# Tuning a nanobody against a bacterial plasmid stabilization protein

The target is a bacterial plasmid stabilization protein: MYNLIVKKSVKKDIEDINRDDLQRIADNIRVLKFNPLPPGVKKIKKGKEFYYRLRQGNFRIGYRFDSTEKLIEIIYVRRRSERTYL

The starting binder is a nanobody (VHH): QVQLVESGGGLVQAGGSLRLSCAASGSIFHIDIMGWYRQAPGKERELVAAINSIGVTDYADSVKGRFTISRDNAKNTVYLQMNSLKPEDTAVYYCNFEARIRPDSIFVDTDYWGKGTPVTVSS

Here is the predicted structure of the unmutated complex.
Amino acid sequence: MYNLIVKKSVKKDIEDINRDDLQRIADNIRVLKFNPLPPGVKKIKKGKEFYYRLRQGNFRIGYRFDSTEKLIEIIYVRRRSERTYL
Amino acid sequence: QVQLVESGGGLVQAGGSLRLSCAASGSIFHIDIMGWYRQAPGKERELVAAINSIGVTDYADSVKGRFTISRDNAKNTVYLQMNSLKPEDTAVYYCNFEARIRPDSIFVDTDYWGKGTPVTVSS
């Protein structure tokens, strides 16, 4: 089972998210402790580095993990932008 | 204050079975993970099994296929069914709850530990 750490900026990302959405986000994040690569996760390449992105409703959660250290770092939580044509 | 109470430990012969239970007393907002750890004399405490709020499990390799973890969310209770017990399973078994104090505190876990229940498996 993995240990979870949080980038300091995530505290600001979640300040304005309502209680019900926060609860769903928290549940989804904690499932990663059992499997850091659940179905539907996307690998995002950024330069020479990469991270993973998990969707929860209208939110996206960016994270990295280290299988040797058994560590997950949550990088961001942000609202998915809706497209005008929807 | 939350207290965890284990039960179901004792002495059993090799090949036998035991069922451990652990219940929380007091008020908890949400229990994310319930788990069992064990510590044998002269060894470090190790994870035996864990289960999250939606039923996903993690087992130590040494107990896979023999032990089954389950939880009852309505009773804030975790169980460990231990089958095909071996002398190497002799240890003090501790339950552990990882809980959230608040809905907006997604990364602040409060660990609660039981006092432990001894399990002895004789040859």
């Amino acid at each position: 089972m993995y240990n979870l750490i949080v980038k300091k900026s995530v505290k600001k990302d979640i300040e304005d998210i309502n209680r019900d959405d926060l609860q769903r986000i928290a549940d989804n994040i904690r499932v990663l402790k059992f499997n850091p690569l659940p179905p539907g996760v996307k690998k995002i390449k950024k330069g020479k580095e990469f991270y993973y992105r998990l969707r929860q409703g209208n939110f996206r959660i960016g994270y990295r993990f280290d299988s040797t250290e058994k560590l997950i770092e949550i990088i961001y939580v942000r609202r998915r932008s809706e497209r005008t044509y929807l | 204050q939350v207290q965890l109470v284990e039960s179901g430990g004792g002495l059993v012969q090799a090949g036998g079975s035991l069922r451990l239970s652990c219940a929380a007393s007091g008020s908890i907002f949400h229990i994310d993970i319930m788990g069992w750890y064990r510590q044998a004399p002269g060894k470090e405490r190790e994870l035996v099994a864990a289960i999250n709020s939606i039923g996903v499990t993690d087992y130590a390799d040494s107990v896979k296929g023999r032990f089954t973890i389950s939880r009852d969310n309505a009773k804030n209770t975790v169980y460990l069914q231990m089958n095909s017990l071996k002398p190497e399973d002799t240890a003090v078994y501790y339950c552990n709850f990882e809980a959230r104090i608040r809905p907006d505190s997604i990364f602040v876990d409060t660990d609660y530990w039981g006092k432990g229940t001894p399990v002895t498996v004789s040859s």

The site is mostly helical. Its main stretch, from target Arg19 to Phe34, mixes hydrophobic residues (Leu22, Ala26, Ile29, Val31, Phe34) with polar and charged ones (Arg19, Gln23, Asp27, Asn28, Arg30, Lys33). Target Met1, Val6, Val10 and Ile14 complete the surface.

Residues are numbered sequentially along each chain, without an antibody numbering scheme. All structures and binding outcomes here are predictions from modeled interfaces, not measurements. Each variant is built on and compared with the baseline, the best design so far.

## 1. E98Y

With E98Y in CDR3, predicted binding is weaker. An acid gives way to an aromatic ring, but neither the starting design nor the variant docks reliably, so no contacts explain the result.

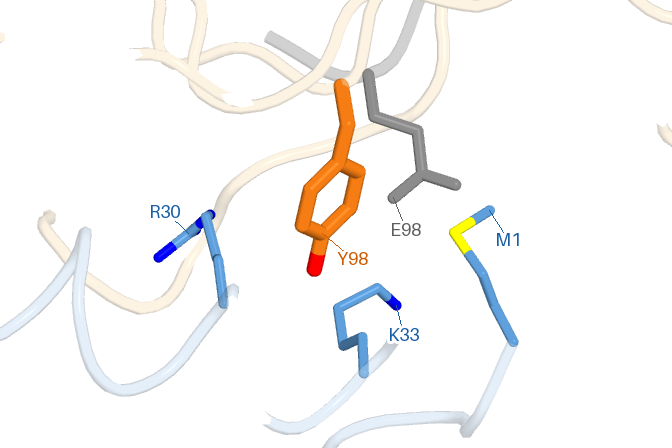
E98Y near target Met1, Arg30 and Lys33, with the old side chain in gray, the new one in orange and target residues in blue. Only one of the repeated predictions is pictured each time, with dashes for its possible hydrogen bonds; only those that persist from model to model count as bonds in the text.

## 2. H30R and N52T

Combining H30R in CDR1 with N52T in CDR2 makes predicted binding much stronger. The nanobody now settles into a defined pose. Its Arg30 forms a salt bridge with target Asp27 and lies against target Gln23, to which it also hydrogen bonds. Binder Thr52 meets target Val31 and Phe34.

Both fits make chemical sense: arginine complements an acid, and threonine offers a methyl group to a hydrophobic patch. Either or both could drive the gain, and the pair enters the baseline.

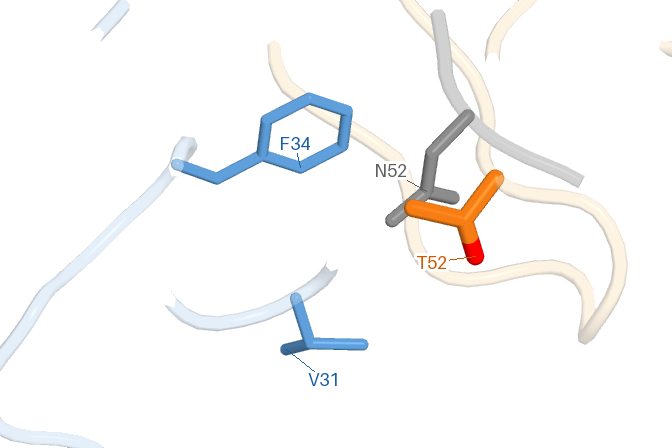
N52T beside target Val31 and Phe34.

## 3. D32G

D32G in CDR1 leaves predicted binding much weaker. Binder Asp32 rests against target Arg30 and forms a salt bridge with it, despite sitting near the like charge of target Asp27. With glycine, the pose becomes uncertain. Losing the side chain, and perhaps loosening the loop, seems to outweigh any relief from repulsion.

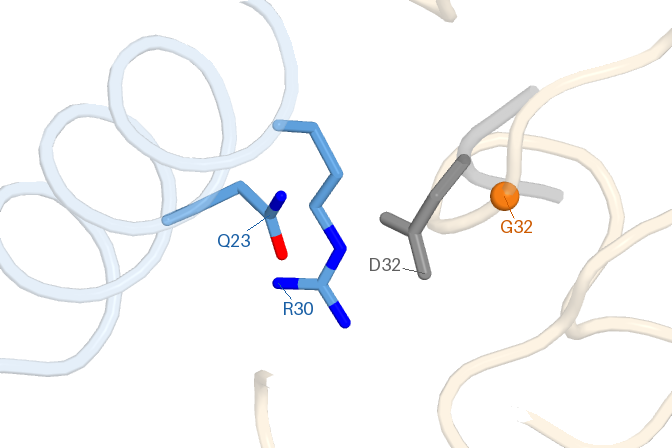
D32G laid onto the baseline pose, with target Gln23 and Arg30.

## 4. F29L and T52Q

For F29L with T52Q, predicted binding is much weaker, and the binder cannot be placed reliably. In the baseline, its Phe29 only grazes target Arg19, while its Thr52 sits against target Val31 and Phe34. A longer, polar glutamine may suit that patch poorly, though the leucine could also disturb CDR1.

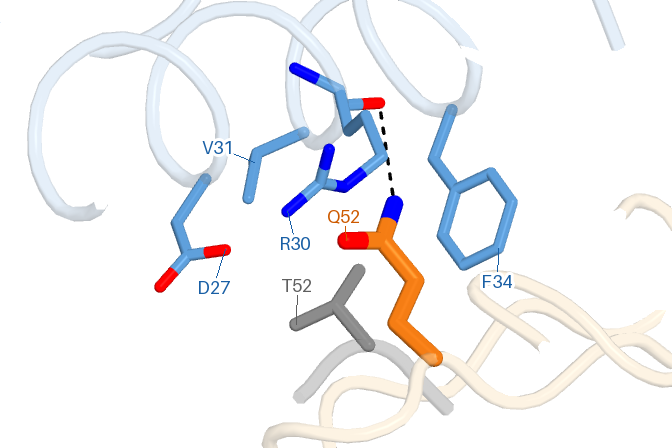
T52Q among target Asp27, Arg30, Val31 and Phe34.

## 5. P103V and I106V

The CDR3 substitutions P103V and I106V weaken predicted binding sharply. Binder Pro103 makes only glancing contact with target Arg19, whereas binder Ile106 leans on target Leu22 and has a backbone hydrogen bond to target Arg30. The variant has no dependable pose, possibly because the loop loses both proline's rigidity and some hydrophobic reach.

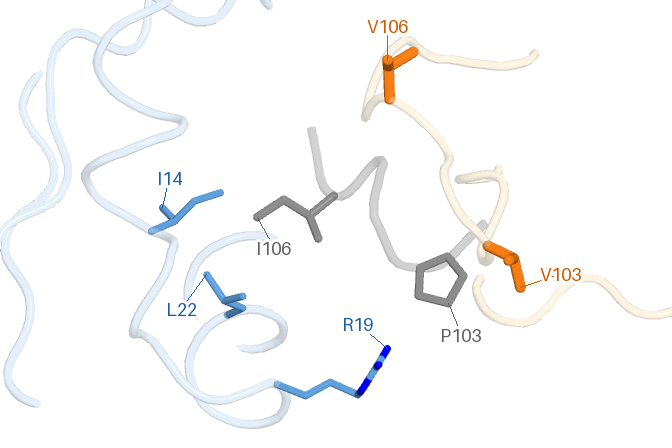
I106V and P103V laid onto the baseline pose, with target Ile14, Arg19 and Leu22.

## 6. I33D and A50I

I33D and A50I together give much weaker predicted binding and an unresolved pose. Binder Ile33 had touched target Met1, Lys33 and Phe34, with binder Ala50 against the same phenylalanine. Placing a charge beside that ring may be costly, and isoleucine may crowd it.

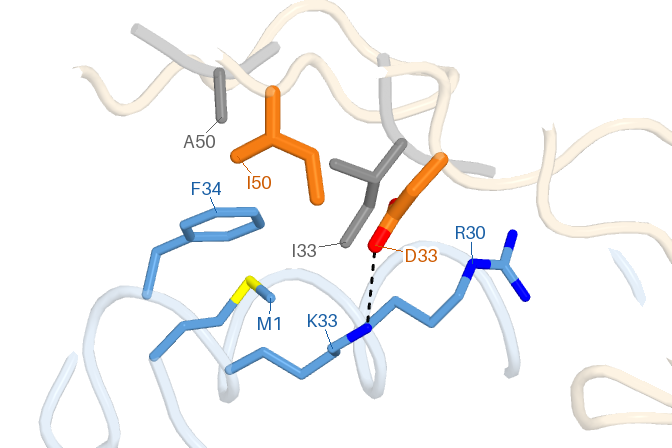
I33D and A50I with target Met1, Arg30, Lys33 and Phe34.

## 7. A50M

With A50M alone, predicted binding is again much weaker. Alanine's methyl group fits against target Phe34, whereas methionine yields no convincing pose. Since both are hydrophobic, the likely problem is size.

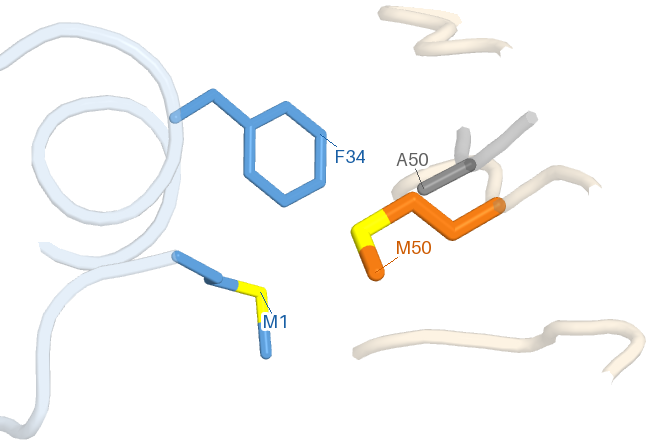
A50M near target Met1 and Phe34.

## 8. V56W and I106W

Introducing V56W and I106W weakens predicted binding. In CDR2, Trp56 keeps valine's contact with target Val31. Binder Trp106 retains the contact with target Leu22 and the backbone hydrogen bond to Arg30, and also reaches target Ile14, Arg19 and Gln23. These broader contacts do not explain the loss, although the large rings may be hard to accommodate.

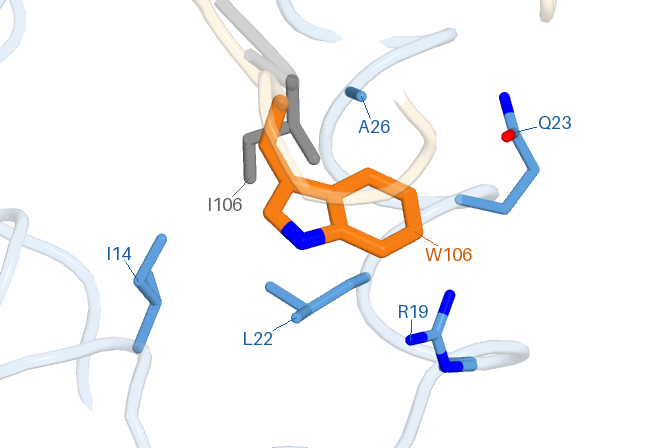
I106W with target Ile14, Arg19, Leu22, Gln23 and Ala26.

## 9. F29Y and D32N

F29Y and D32N, both in CDR1, make predicted binding stronger. Binder Asn32 stays against target Arg30, giving up the salt bridge but also removing a negative charge near target Asp27. Binder Tyr29 has no persistent contact here, and binder Ile33 loses touch with target Met1.

A neutral amide may suit a spot flanked by opposite charges, though its effect cannot be separated from the tyrosine's. Both substitutions join the baseline.

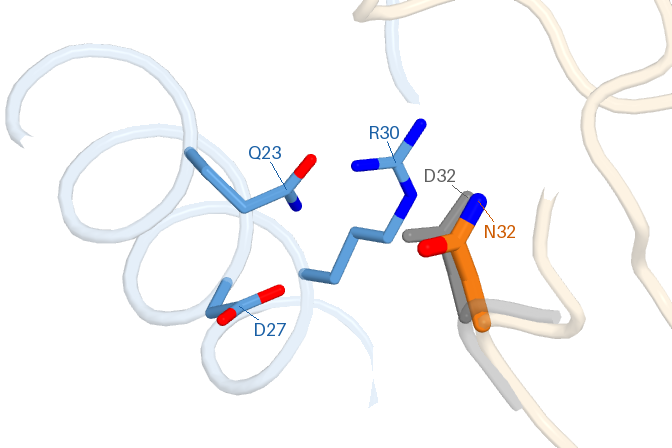
D32N beside target Gln23, Asp27 and Arg30.

## 10. N32A and F107V

After N32A and F107V, predicted binding is much weaker. Binder Ala32 still touches target Arg30. In CDR3, Phe107 had spanned target Val6, Ile14, Ala26 and Ile29, while valine reaches only Leu4 and Val6. An underfilled hydrophobic patch is a plausible cause. New contacts from binder Arg100 to target Ala26 and binder Ile106 to target Val6 do not compensate.

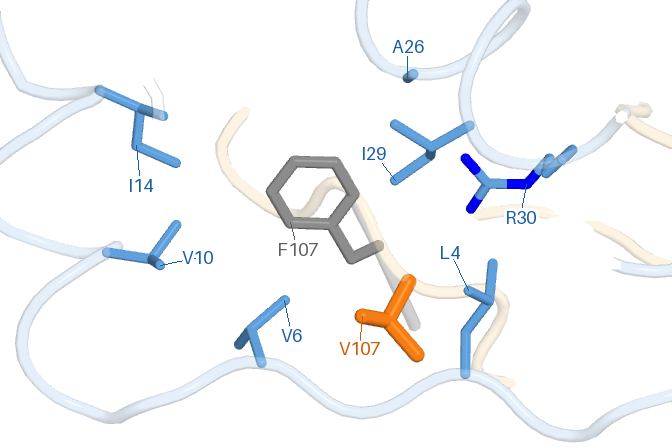
F107V among target Leu4, Val6, Val10, Ile14, Ala26, Ile29 and Arg30.

## 11. A50F and V56I

A50F plus V56I produces much weaker predicted binding. Binder Phe50 reaches target Val31 as well as Phe34, and binder Ile56 keeps Val31 but trades Phe34 for Asp27.

The changes spread: binder Arg30 loses its salt bridge to target Asp27, binder Ile33 leaves target Lys33, and binder Thr52 leaves target Phe34. Binder Asn32, Ile33 and Leu47 gain contacts with target Gln23, Arg30 and Phe34, respectively. The added bulk appears to push the interface into a poorer arrangement.

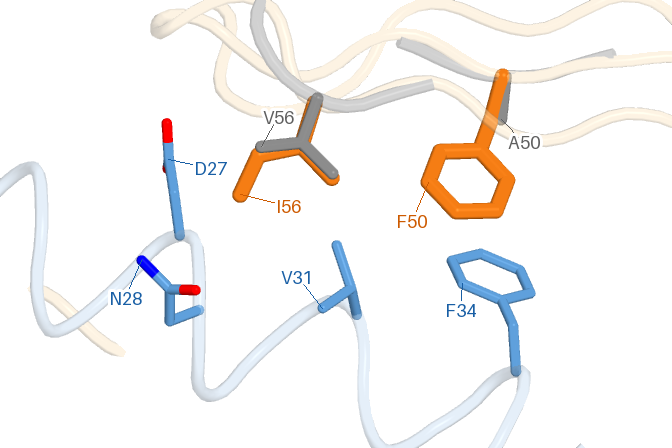
V56I and A50F with target Asp27, Asn28, Val31 and Phe34, the old binder laid onto the new pose.

## 12. T52I and I106D

T52I with I106D greatly weakens predicted binding and leaves no reliable pose. Binder Ile106 had nestled against target Leu22, Gln23 and Ala26, a largely nonpolar setting that probably disfavors aspartate. Isoleucine may also be too large for binder Thr52's place beside target Val31 and Phe34.

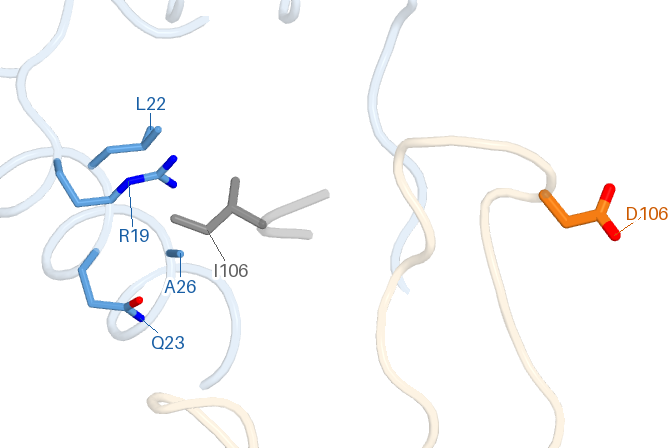
I106D laid onto the baseline pose, with target Arg19, Leu22, Gln23 and Ala26.

## 13. I33T and A50F

When I33T accompanies A50F, predicted binding is much weaker and docking becomes uncertain. Threonine offers less hydrophobic surface where binder Ile33 met target Lys33 and Phe34, and phenylalanine may crowd Phe34. Every enlargement of binder Ala50 so far has fared badly.

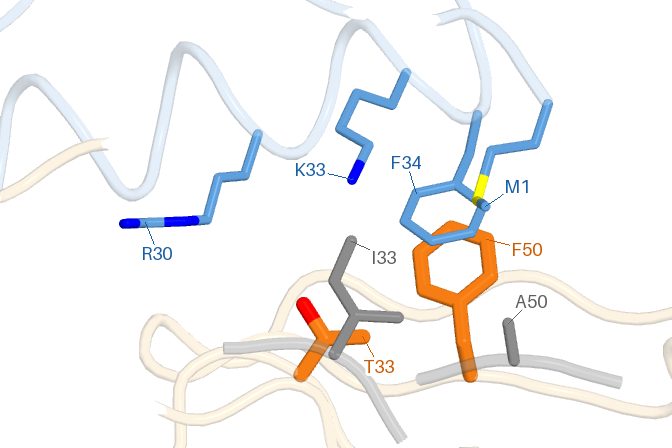
I33T and A50F near target Met1, Arg30, Lys33 and Phe34.

## 14. R100N

R100N in CDR3 leaves predicted binding about the same. Arginine's hydrogen bond to target Gln23 disappears, and asparagine merely brushes target Arg30. That bond seems to contribute little, and the baseline stays as it is.

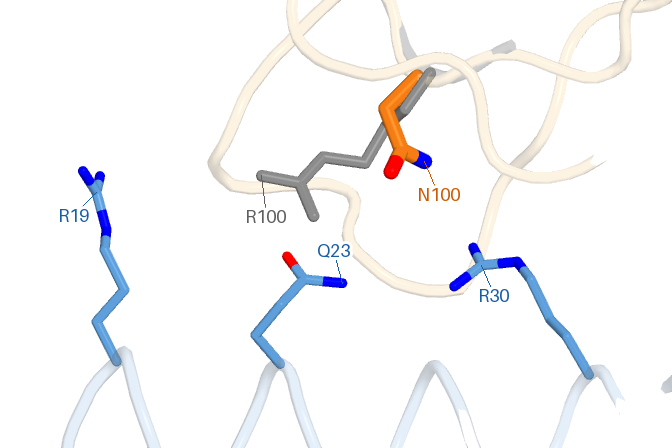
R100N with target Arg19, Gln23 and Arg30.

## 15. S53G and R100P

With S53G in CDR2 and R100P, predicted binding is essentially unchanged. Binder Ser53 and Arg100 had hydrogen bonded to target Asp27 and Gln23, respectively, and neither replacement holds a contact. Binder Arg30 swaps its salt bridge with target Asp27 for a hydrogen bond to Gln23, while binder Ile106 loses target Ala26. The polar contacts here seem adaptable. Neither substitution is kept.

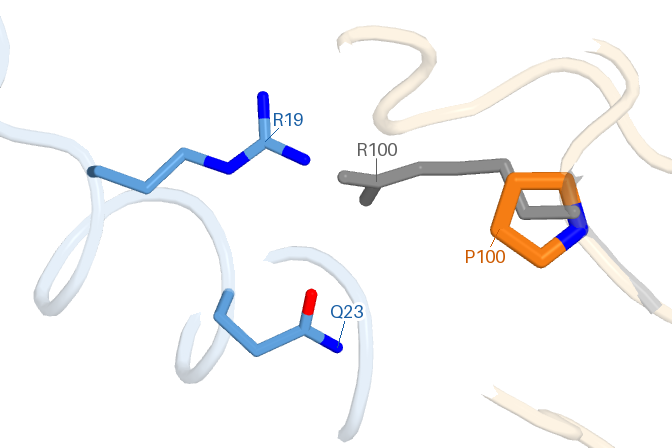
R100P near target Arg19 and Gln23.

## 16. R102D

R102D reverses a charge in CDR3, and predicted binding holds roughly steady. Neither side chain engages the target consistently, which probably explains the tolerance. The baseline keeps Arg102.

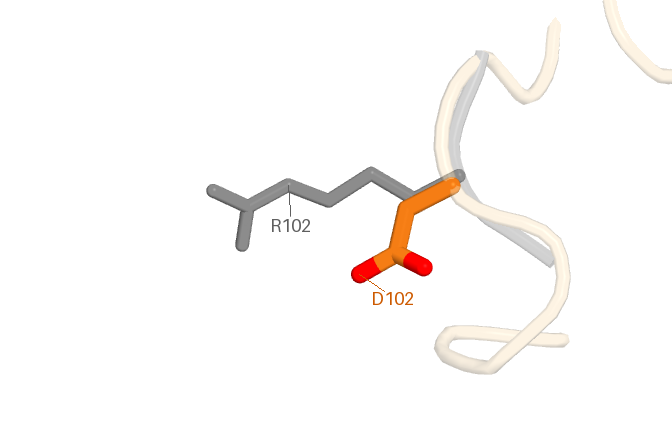
R102D, with no target residue close enough to draw.

## 17. V56Y and I106V

Pairing V56Y with I106V makes predicted binding weaker. Binder Tyr56 holds target Val31 but loses Phe34. Binder Val106 keeps target Leu22 and the backbone hydrogen bond to Arg30, but no longer reaches Gln23 or Ala26. Reduced packing at either position could be responsible.

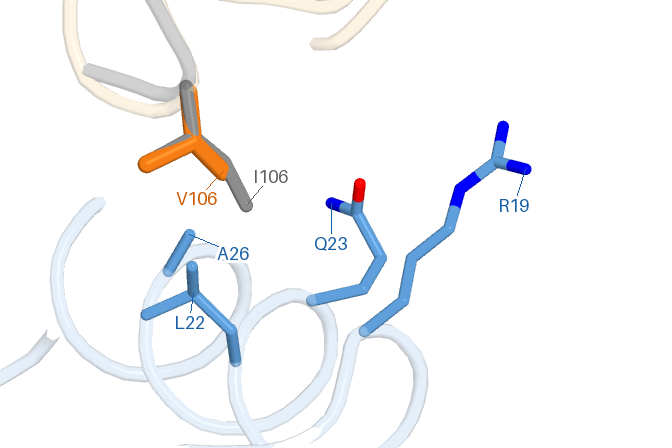
I106V beside target Arg19, Leu22, Gln23 and Ala26.

## 18. D58N and D109S

D58N in CDR2 and D109S in CDR3 lead to weaker predicted binding. Binder Asn58 preserves the contact with target Phe34, but binder Ser109 scarcely reaches target Arg30, with which aspartate had formed a salt bridge. That loss is the more visible explanation, even though binder Glu98 pairs with the arginine instead.

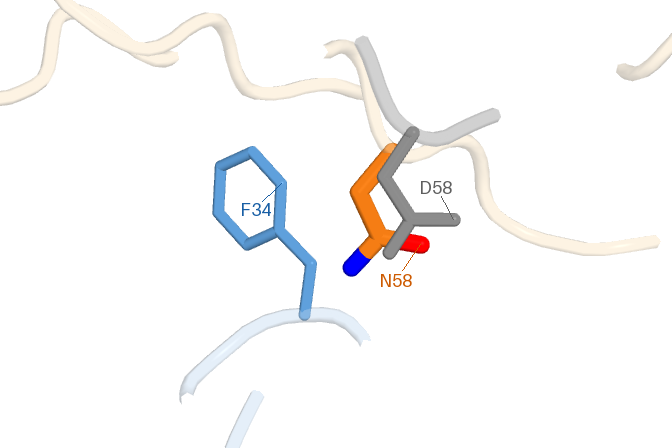
D58N next to target Phe34.

## 19. S105D

S105D in CDR3 gives stronger predicted binding and is kept. Neither serine nor aspartate makes a lasting target contact, so direct contacts do not explain the gain. Longer-range attraction to the target's basic residues or a change in loop shape might.

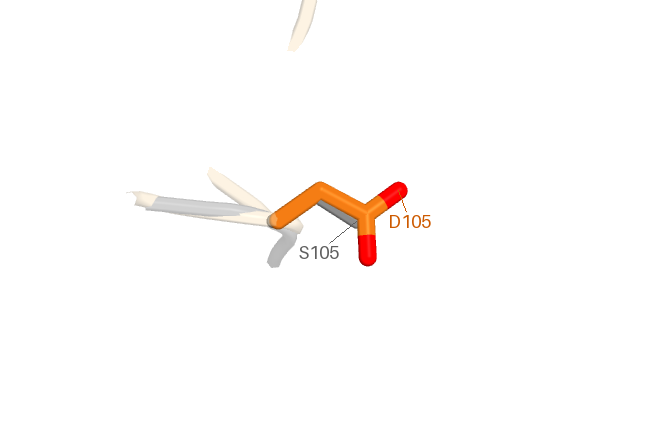
S105D, with no target residue near enough to show.

## What this target wants

The best design carries F29Y, H30R, D32N, N52T and S105D: QVQLVESGGGLVQAGGSLRLSCAASGSIYRINIMGWYRQAPGKERELVAAITSIGVTDYADSVKGRFTISRDNAKNTVYLQMNSLKPEDTAVYYCNFEARIRPDDIFVDTDYWGKGTPVTVSS

Its predicted binding is much stronger than the starting design's, and its interface is modeled with confidence. In this complex, binder Tyr29 hydrogen bonds to target Arg19, and binder Glu98 forms a salt bridge with target Lys33.

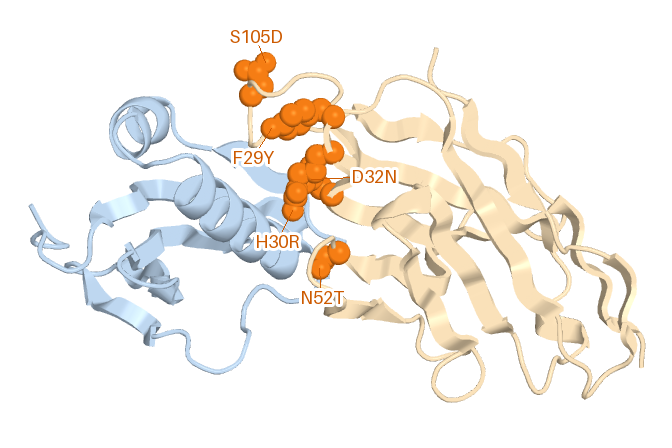
The final complex, with the target in pale blue, the binder in pale orange and side chains that differ from the start as orange spheres.

The predictions favor closely fitted side chains on two hydrophobic patches. Around target Val31 and Phe34, that means binder Ile33, a small Ala50, and compact Thr52 and Val56. Across target Val6, Leu22, Ala26 and Ile29, it means the binder's aliphatic Ile106 and aromatic Phe107.

Between the patches, they favor complementary charges, with binder Arg30 facing target Asp27, binder Asp109 facing target Arg30, and a neutral binder Asn32 nearby. Aspartate is also preferred over serine at binder position 105, while positions 100 and 102 tolerate the changes tried.

The predictions argue against glycine at binder position 32, extra bulk at 50, 52 or 56, polar residues at 33, a smaller, larger or charged residue at 106, and a small one at 107. Most of these lessons come from paired substitutions, so the firmest warnings are those tested alone at a defined interface: stripping the side chain from position 32 and enlarging Ala50.